Side-chain substitutions in a nanobody against a DUF551 protein

A loop tyrosine, lying near a short helix with hydrophobic and acidic side chains, marked the binding site on the target, a DUF551 domain-containing protein from Erwiniaceae. All structures and binding effects described here were predicted by computation, and none was measured.

Target sequence: MLKSFKWVEVGGDIPSDVLSTAYETGAGRVICAVCEVDEALQGVGFPRLVWAYLDMDYNGMICRNTGQDISQYVVRWLPVDGAA

Starting nanobody: EVQLVESGGGLVQAGGSLRLSCAASGFTVSSNDMYWYRQAPGKEREWVAAILLGFPPSYADSVKGRFTISRDNSKNTVYLQMNSLKPEDTAVYYCNVGIERGPLLRDSYWGQGTQVTVSS

Modelled complex:
Amino acid sequence: MLKSFKWVEVGGDIPSDVLSTAYETGAGRVICAVCEVDEALQGVGFPRLVWAYLDMDYNGMICRNTGQDISQYVVRWLPVDGAA
Amino acid sequence: EVQLVESGGGLVQAGGSLRLSCAASGFTVSSNDMYWYRQAPGKEREWVAAILLGFPPSYADSVKGRFTISRDNSKNTVYLQMNSLKPEDTAVYYCNVGIERGPLLRDSYWGQGTQVTVSS
């Protein structure tokens, strides 16, 4: 059965079922996500929805396409089960 | 204590210009992303412009080419230069900063706002 995730609001606790989707990479533990970014970051050319990962060691949201830390522009994020 | 104080609003005729100021205290404007928003009566607050660290200034489509955001680090102040004003620009304008307190954790601070009224 596929997991059904809800949007995680910035500033809240990460639900335990979302934490269980974390997996190891060469750079540490990550959670795959789709992020909605704020209008200001969109204004410099980012799409509204960005493929990203939460780097659990760094504790920052990293854009997959650019490698930039976009944590401060995240409005909310949707976990994606990378193990599925 | 983080505080933001907007000033420079007023009544101006269409086609005119106005410069808003946002005096900041409790943090440095040079080290934080800074935003302008506006809210017209009966409407939701909307983003207008931003200075994002590491990026060019960013503008909403409705104000591009007419508004310019800038800062003066020595005065710890952010400005919004508004040119070619239209009646549709009538709103309360707010300065905003999000201060990072941890990973994906931000405190959001707002000024009290300054009224801009553009008459036809």
């Amino acid at each position: 059965m596929l997991k059904s995730f809800k949007w995680v609001e910035v500033g809240g606790d990460i639900p335990s079922d979302v934490l269980s989707t974390a997996y190891e990479t060469g750079a540490g533990r990550v959670i795959c996500a789709v992020c909605e970014v704020d209008e200001a970051l969109q204004g410099v050319g980012f799409p509204r929805l960005v493929w990203a990962y939460l780097d659990m060691d760094y504790n920052g949201m990293i854009c997959r396409n650019t490698g930039q830390d976009i944590s401060q522009y995240v409005v909310r994020w949707l976990p994606v089960d990378g193990a599925a | 204590e983080v505080q933001l104080v907007e000033s420079g609003g007023g009544l101006v005729q269409a086609g005119g210009s106005l410069r808003l100021s946002c005096a900041a205290s409790g943090f440095t404007v040079s080290s934080n992303d800074m935003y302008w928003y506006r809210q017209a009566p009966g409407k939701e607050r909307e983003w207008v412009a931003a200075i994002l660290l590491g990026f060019p200034p960013s503008y909403a489509d409705s104000v591009k080419g007419r508004f310019t955001i800038s800062r003066d680090n020595s005065k710890n102040t952010v400005y919004l230069q508004m040119n070619s004003l239209k009646p549709e620009d009538t709103a309360v304008y707010y300065c905003n900063v999000g201060i990072e307190r941890g990973p994906l954790l931000r405190d959001s601070y707002w000024g009290q706002g300054t009224q801009v009224t553009v008459s036809s």

Residues are numbered sequentially along each chain, without an antibody numbering scheme. Every substitution was made in the nanobody, on the best design so far, called the incumbent.

Variant 1. Changing serine 58 to lysine and leucine 105 to glutamine sent computed binding sharply down. No reliable pose emerged. Ser58 in CDR2 had hydrogen-bonded to the backbone of target Ala40 and rested against Gly43, a close approach that may not suit a long lysine. Leu105 in CDR3 had only grazed the target.

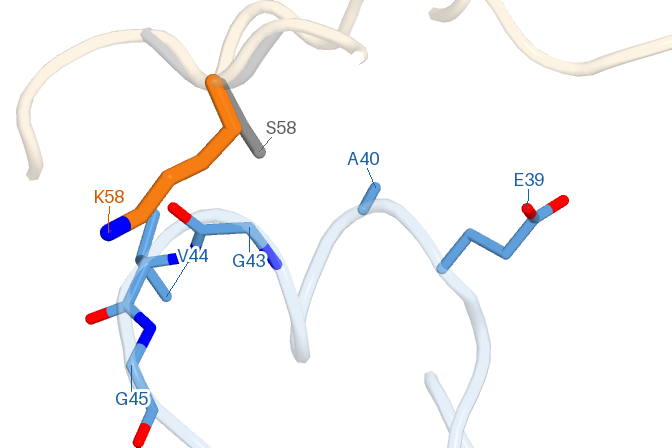
Serine 58 to lysine, overlaid on the incumbent's pose near target Ala40 and Gly43, with the old side chain gray, the new one orange and target residues blue. Here and below, any dashes link polar atoms that lie close in one sampled model; the text counts only contacts that most of the models share.

Variant 2. With phenylalanine 55 to tyrosine and arginine 106 to histidine, the design underperformed badly in silico. Its placement became uncertain. Phe55 in CDR2 had lain against target Leu41, Val44, Phe46 and Tyr73, where an added hydroxyl might be costly to bury. Histidine may also have been too short to keep the hydrogen bond from CDR3's Arg106 to the target's Gln72 backbone.

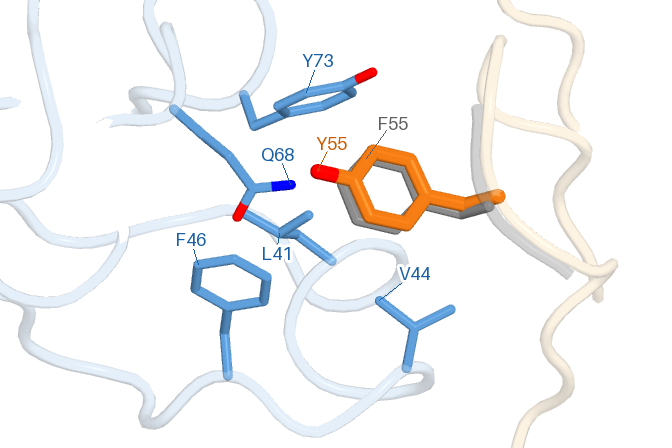
Phenylalanine 55 to tyrosine, overlaid on the incumbent's pose near target Leu41, Val44, Phe46 and Tyr73.

Variant 3. The calculation strongly disfavored leucine 52 to tyrosine with leucine 105 to valine. Leu52 in CDR2 had nestled among target Ala40, Leu41 and Tyr73. A rigid ring may not have fitted there, though without a dependable pose this remained an inference.

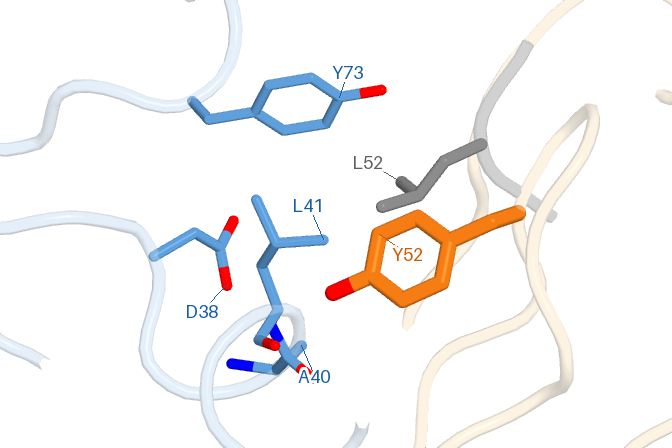
Leucine 52 to tyrosine, with target Ala40, Leu41 and Tyr73.

Variant 4. Aspartate 33 to lysine, combined with leucine 52 to glutamine, lowered computed binding greatly. The complex could not be modelled convincingly. Asp33 in CDR1 had touched and hydrogen-bonded to target Tyr73. Lysine lengthened that side chain and reversed its charge, while glutamine brought a polar amide to a hydrophobic contact.

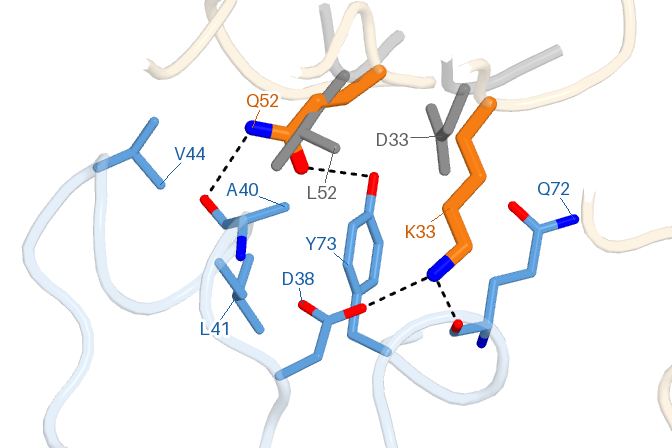
Leucine 52 to glutamine and aspartate 33 to lysine, with target Ala40, Leu41 and Tyr73.

Variant 5. Leucine 52 to methionine and phenylalanine 55 to methionine together underperformed by a wide margin in silico. No clear pose remained. Both original residues had covered target Leu41 and Tyr73. The replacements were still hydrophobic but more flexible, suggesting that shape mattered as well as nonpolar character.

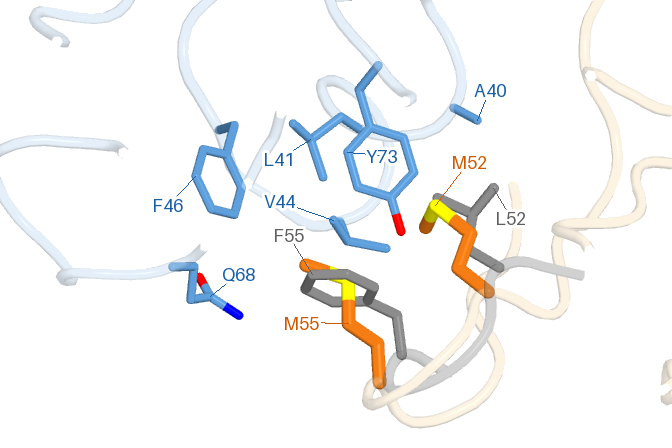
Phenylalanine 55 and leucine 52 each to methionine, with target Leu41, Phe46 and Tyr73.

Variant 6. Computed binding fell steeply with leucine 52 to phenylalanine and leucine 105 to tryptophan. The nanobody found no settled position. Phenylalanine may have crowded the space Leu52 had filled beside target Ala40, Leu41 and Tyr73, though the bulky tryptophan could also have been responsible.

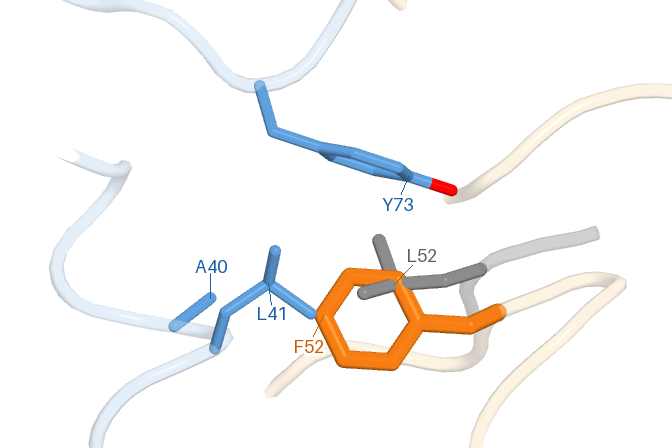
Leucine 52 to phenylalanine, with target Ala40, Leu41 and Tyr73.

Variant 7. Leucine 105 to methionine plus arginine 106 to glycine was heavily disfavored by the calculation. No trustworthy pose resulted. Leu105 had merely brushed target Val10 and Gly11, so the likelier cause was glycine, which removed the side chain that held target Gln72 and may have loosened CDR3.

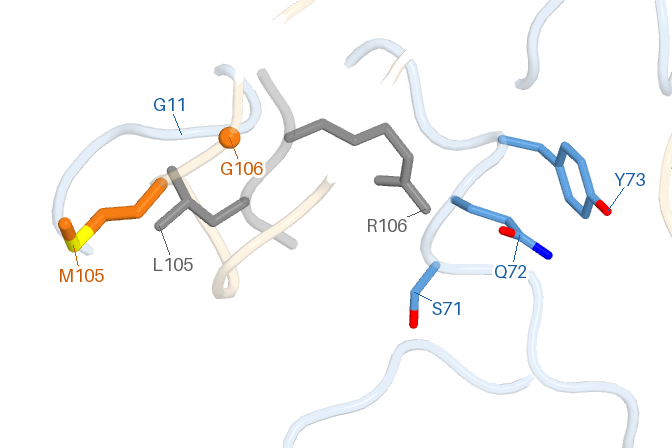
Arginine 106 to glycine and leucine 105 to methionine, overlaid on the incumbent's pose near target Gly11 and Gln72.

Variant 8. The design carrying leucine 104 to phenylalanine and arginine 106 to serine greatly underperformed in silico. Its binding mode was unresolved. Leu104 in CDR3 had packed against target Met61, Ser71 and Val74 and shared a backbone hydrogen bond with Gly11. A ring might have disturbed that fit, and serine lacked arginine's reach.

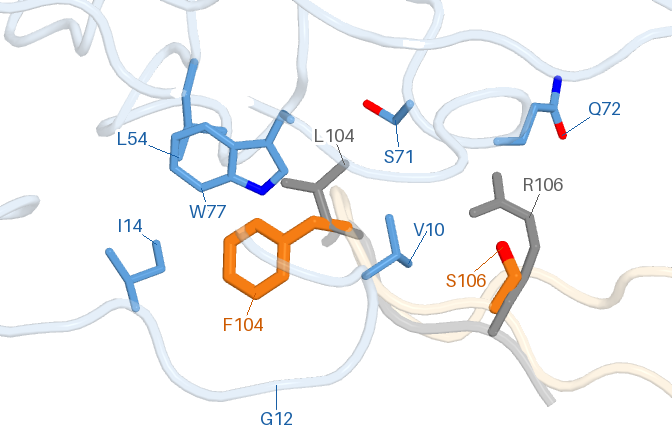
Leucine 104 to phenylalanine and arginine 106 to serine, overlaid on the incumbent's pose near target Val10, Ser71, Gln72 and Trp77.

Variant 9. The design carrying proline 57 to asparagine and glycine 98 to arginine outperformed the incumbent in silico and replaced it. Neither original residue had made steady contact. Arg98 in CDR3 now formed a salt bridge with target Asp38, a plausible source of the gain, while Asn57 in CDR2 skimmed target Val44. Nanobody Phe55, Pro56 and Leu104 gained contacts with target Gln68, Val44 and Trp77, respectively, although nanobody Tyr35 lost its hydrogen bond to Asp38.

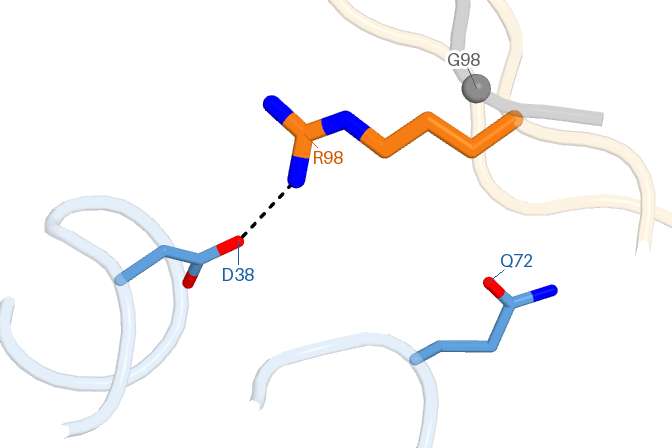
Glycine 98 to arginine, with target Asp38 and Gln72.

Variant 10. Glutamate 100 to isoleucine and glycine 102 to isoleucine, both in CDR3, brought computed binding down. Ile100 packed against target Gln72, which glutamate had only brushed, and Ile102 grazed target Asn59, but nanobody Leu104 lost target Trp77. The contacts gave no clear explanation; perhaps the loop needed glycine's flexibility.

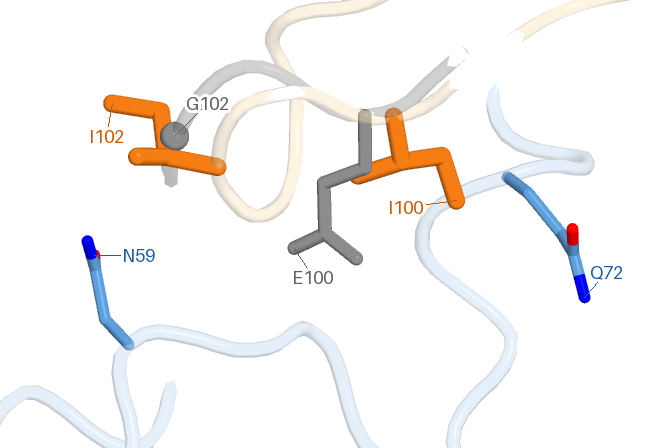
Glutamate 100 and glycine 102 each to isoleucine, with target Asn59 and Gln72.

Variant 11. Tyrosine 35 to isoleucine with leucine 53 to isoleucine was strongly disfavored by the calculation. Tyr35 in CDR1 had rested on target Ala40, whereas the shorter isoleucine made no steady contact, and nanobody Ser58 also lost its packing there. Position 53 in CDR2 touched target Tyr73 lightly either way, so uncovering Ala40 seemed the likelier cost.

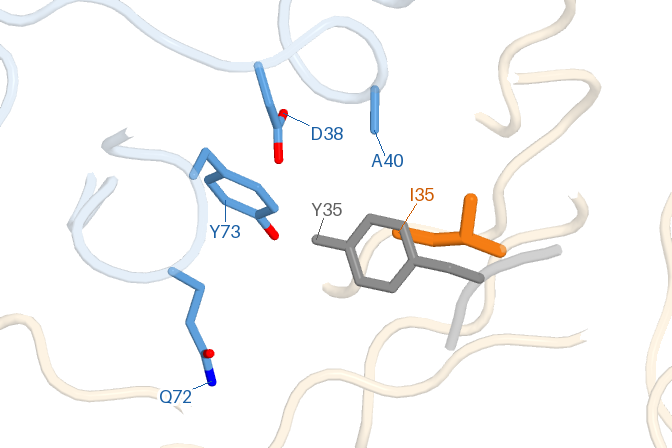
Tyrosine 35 to isoleucine, with target Asp38 and Ala40.

Variant 12. A large drop in computed binding followed aspartate 33 to histidine and leucine 104 to valine. The pose became unreliable. Histidine put a ring where Asp33 had bonded to target Tyr73, and valine may have been too short to replace Leu104 against target Met61, Ser71 and Trp77.

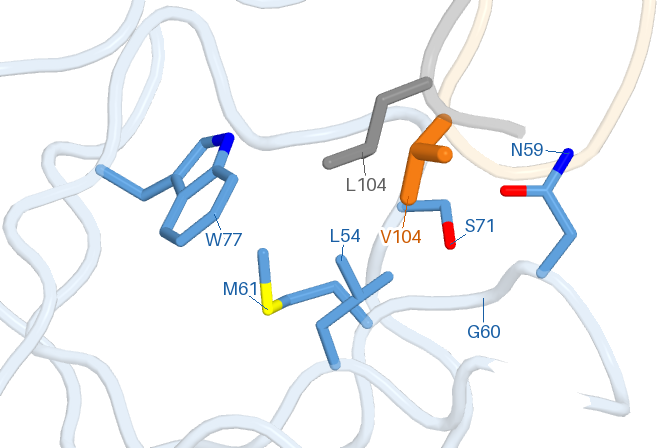
Leucine 104 to valine, with target Met61, Ser71 and Trp77.

Variant 13. Leucine 104 to tyrosine, paired with arginine 106 to glutamate, underperformed in silico. Tyr104 kept the backbone bond to target Gly11 but traded Met61, Ser71 and Trp77 for Val10. Glu106 hardly reached target Gln72 and lost arginine's bond to the Ser71 backbone, probably because a carboxylate cannot donate a hydrogen bond to a carbonyl.

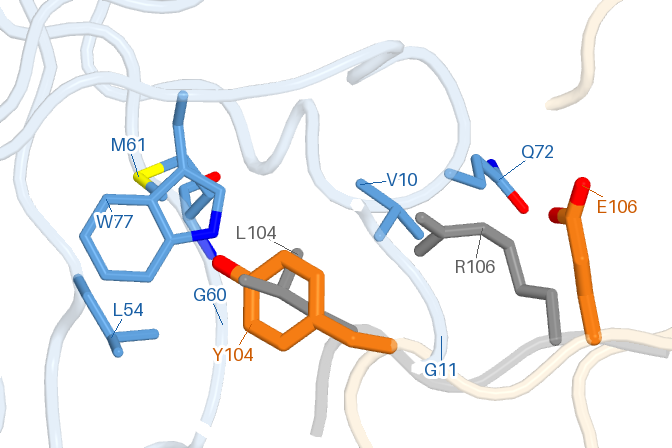
Leucine 104 to tyrosine and arginine 106 to glutamate, with target Val10, Gly11, Met61 and Gln72.

Variant 14. Leucine 52 to tyrosine and arginine 98 to tyrosine cut computed binding severely. No credible pose was found. Tyr98 had no positive charge to sustain the salt bridge with target Asp38, and Tyr52 again put a ring where leucine had fitted against target Ala40 and Leu41.

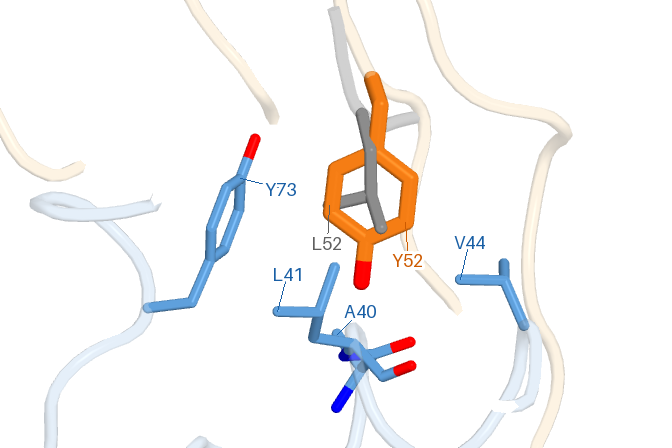
Leucine 52 to tyrosine, overlaid on the incumbent's pose near target Ala40, Leu41 and Tyr73.

Variant 15. The calculation emphatically disfavored tyrosine 35 to aspartate with arginine 106 to glycine. The nanobody's placement was left in doubt. Aspartate replaced the ring on target Ala40 with a negative charge near target Asp38, while glycine gave up Arg106's hold on target Ser71 and Gln72.

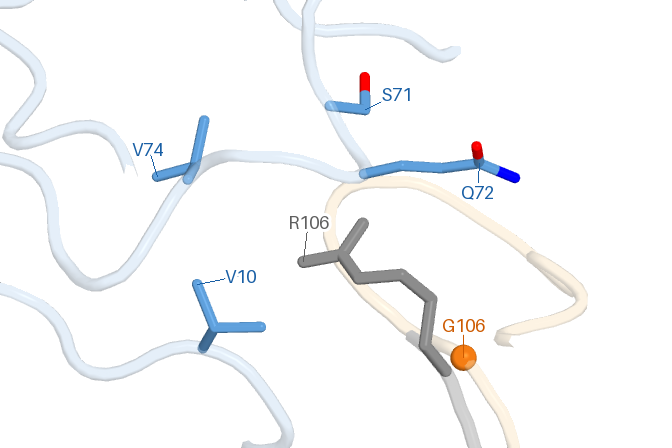
Arginine 106 to glycine, with target Ser71, Gln72 and Val74.

Variant 16. The calculation favored aspartate 33 to proline with isoleucine 99 to glutamate, and this became the incumbent. Pro33 gave up the hydrogen bond to target Tyr73 but packed against both Gln72 and Tyr73. The backbone of nanobody Leu53 now bonded to Tyr73, and nanobody Tyr35 regained its bond to target Asp38. Proline may have steadied CDR1, although an indirect benefit from Glu99 in CDR3, which made no steady contact, was also possible.

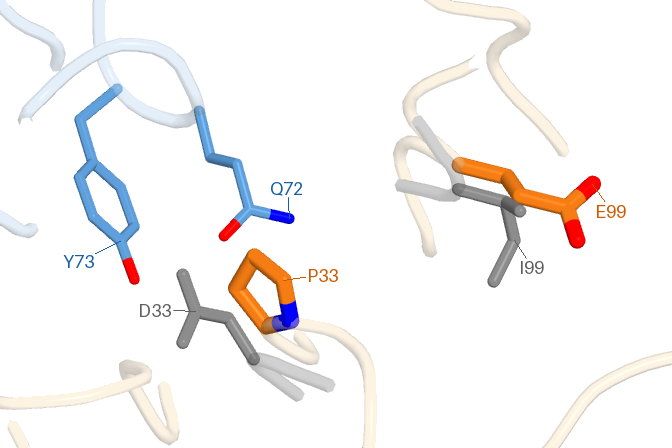
Aspartate 33 to proline and isoleucine 99 to glutamate, with target Gln72 and Tyr73.

Variant 17. Computed binding went down with proline 33 to leucine and leucine 105 to tyrosine. Both positions kept their target partners, Gln72 and Tyr73 for the first and Gly11 for the second. Elsewhere, nanobody Leu52 lost target Leu41, and nanobody Arg106 shifted from target Val10 to Gln72. The larger side chains may have nudged their neighbors out of place.

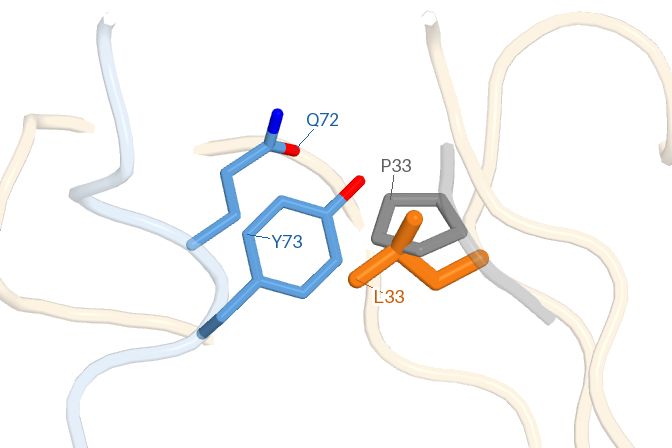
Proline 33 to leucine, with target Gln72 and Tyr73.

Variant 18. Computed binding went up with glutamate 100 to isoleucine and leucine 105 to serine, making this the incumbent. Ile100 packed against target Gln72, while Ser105 left target Gly11 and just touched Gln72. The backbones of nanobody Gly102 and Pro103 gained hydrogen bonds to Gln72, apparently outweighing lost packing elsewhere, including on target Val44. Ile100 had also appeared in variant 10, so its value may have depended on keeping Gly102 or on the other substitutions.

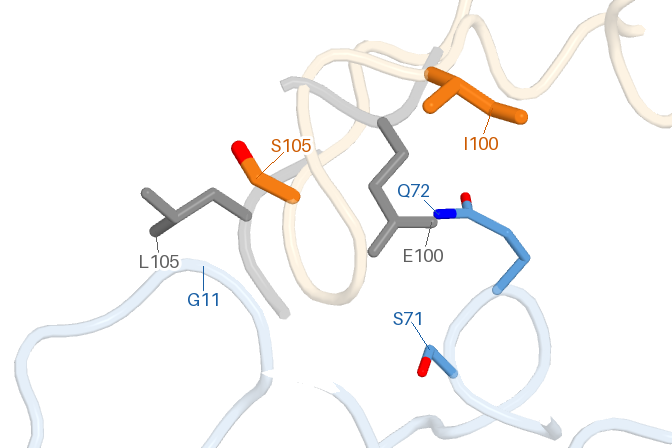
Glutamate 100 to isoleucine and leucine 105 to serine, with target Gly11, Ser71 and Gln72.

Variant 19. Phenylalanine 55 to isoleucine with serine 58 to asparagine underperformed heavily in silico. No well-defined pose survived. Isoleucine probably could not span target Leu41, Phe46, Gln68 and Tyr73 as the ring had, and asparagine may have been too large for serine's close bond to the target's Ala40 backbone.

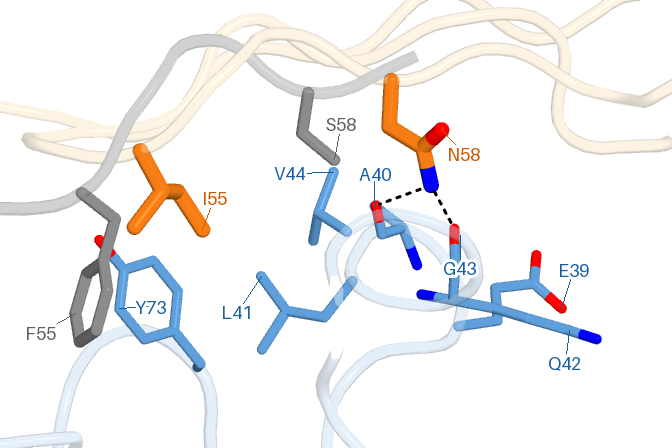
Phenylalanine 55 to isoleucine and serine 58 to asparagine, with target Ala40, Leu41 and Tyr73.

The best design overall was variant 18, which carried Pro33, Asn57, Arg98, Glu99, Ile100 and Ser105. It far outperformed the starting nanobody in silico, and its interface was predicted with confidence.

Final nanobody: EVQLVESGGGLVQAGGSLRLSCAASGFTVSSNPMYWYRQAPGKEREWVAAILLGFPNSYADSVKGRFTISRDNSKNTVYLQMNSLKPEDTAVYYCNVREIRGPLSRDSYWGQGTQVTVSS

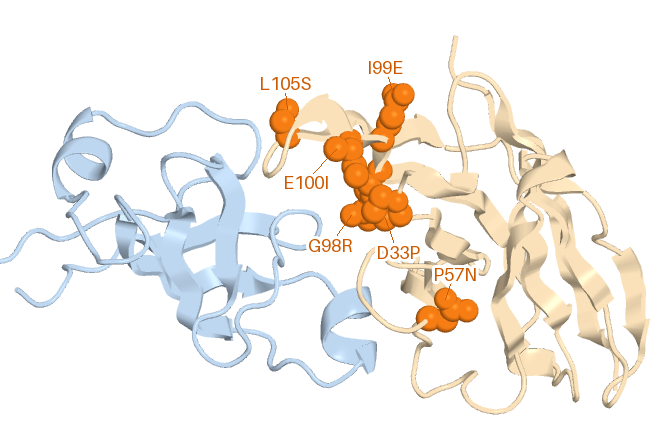
The final complex, with the target pale blue, the nanobody pale orange and the side chains that differ from the start as orange spheres.

Because substitutions came in pairs, each position's preference remained an inference. Around target Ala40, Leu41, Phe46 and Tyr73, the predictions favored closely fitting hydrophobic side chains: nanobody Leu52 and Phe55, compact Pro33, and the retained framework Trp47. They also favored nanobody Tyr35 and Arg98 facing target Asp38, and a small hydrogen-bonding Ser58 at the target's Ala40 backbone.

In CDR3, the predictions favored Leu104 against target Val10, Met61 and Val74, and the long hydrogen-bond donor Arg106 along the backbone of target Ser71, Gln72 and Val74. Ile100, flexible Gly102, Pro103 and small Ser105 completed the fit around target Gln72. They argued against rings at nanobody positions 52 and 104, longer or bulkier side chains at 33 and 58, shorter ones at 35 and 106, and even conservative replacements of Leu52 or Phe55.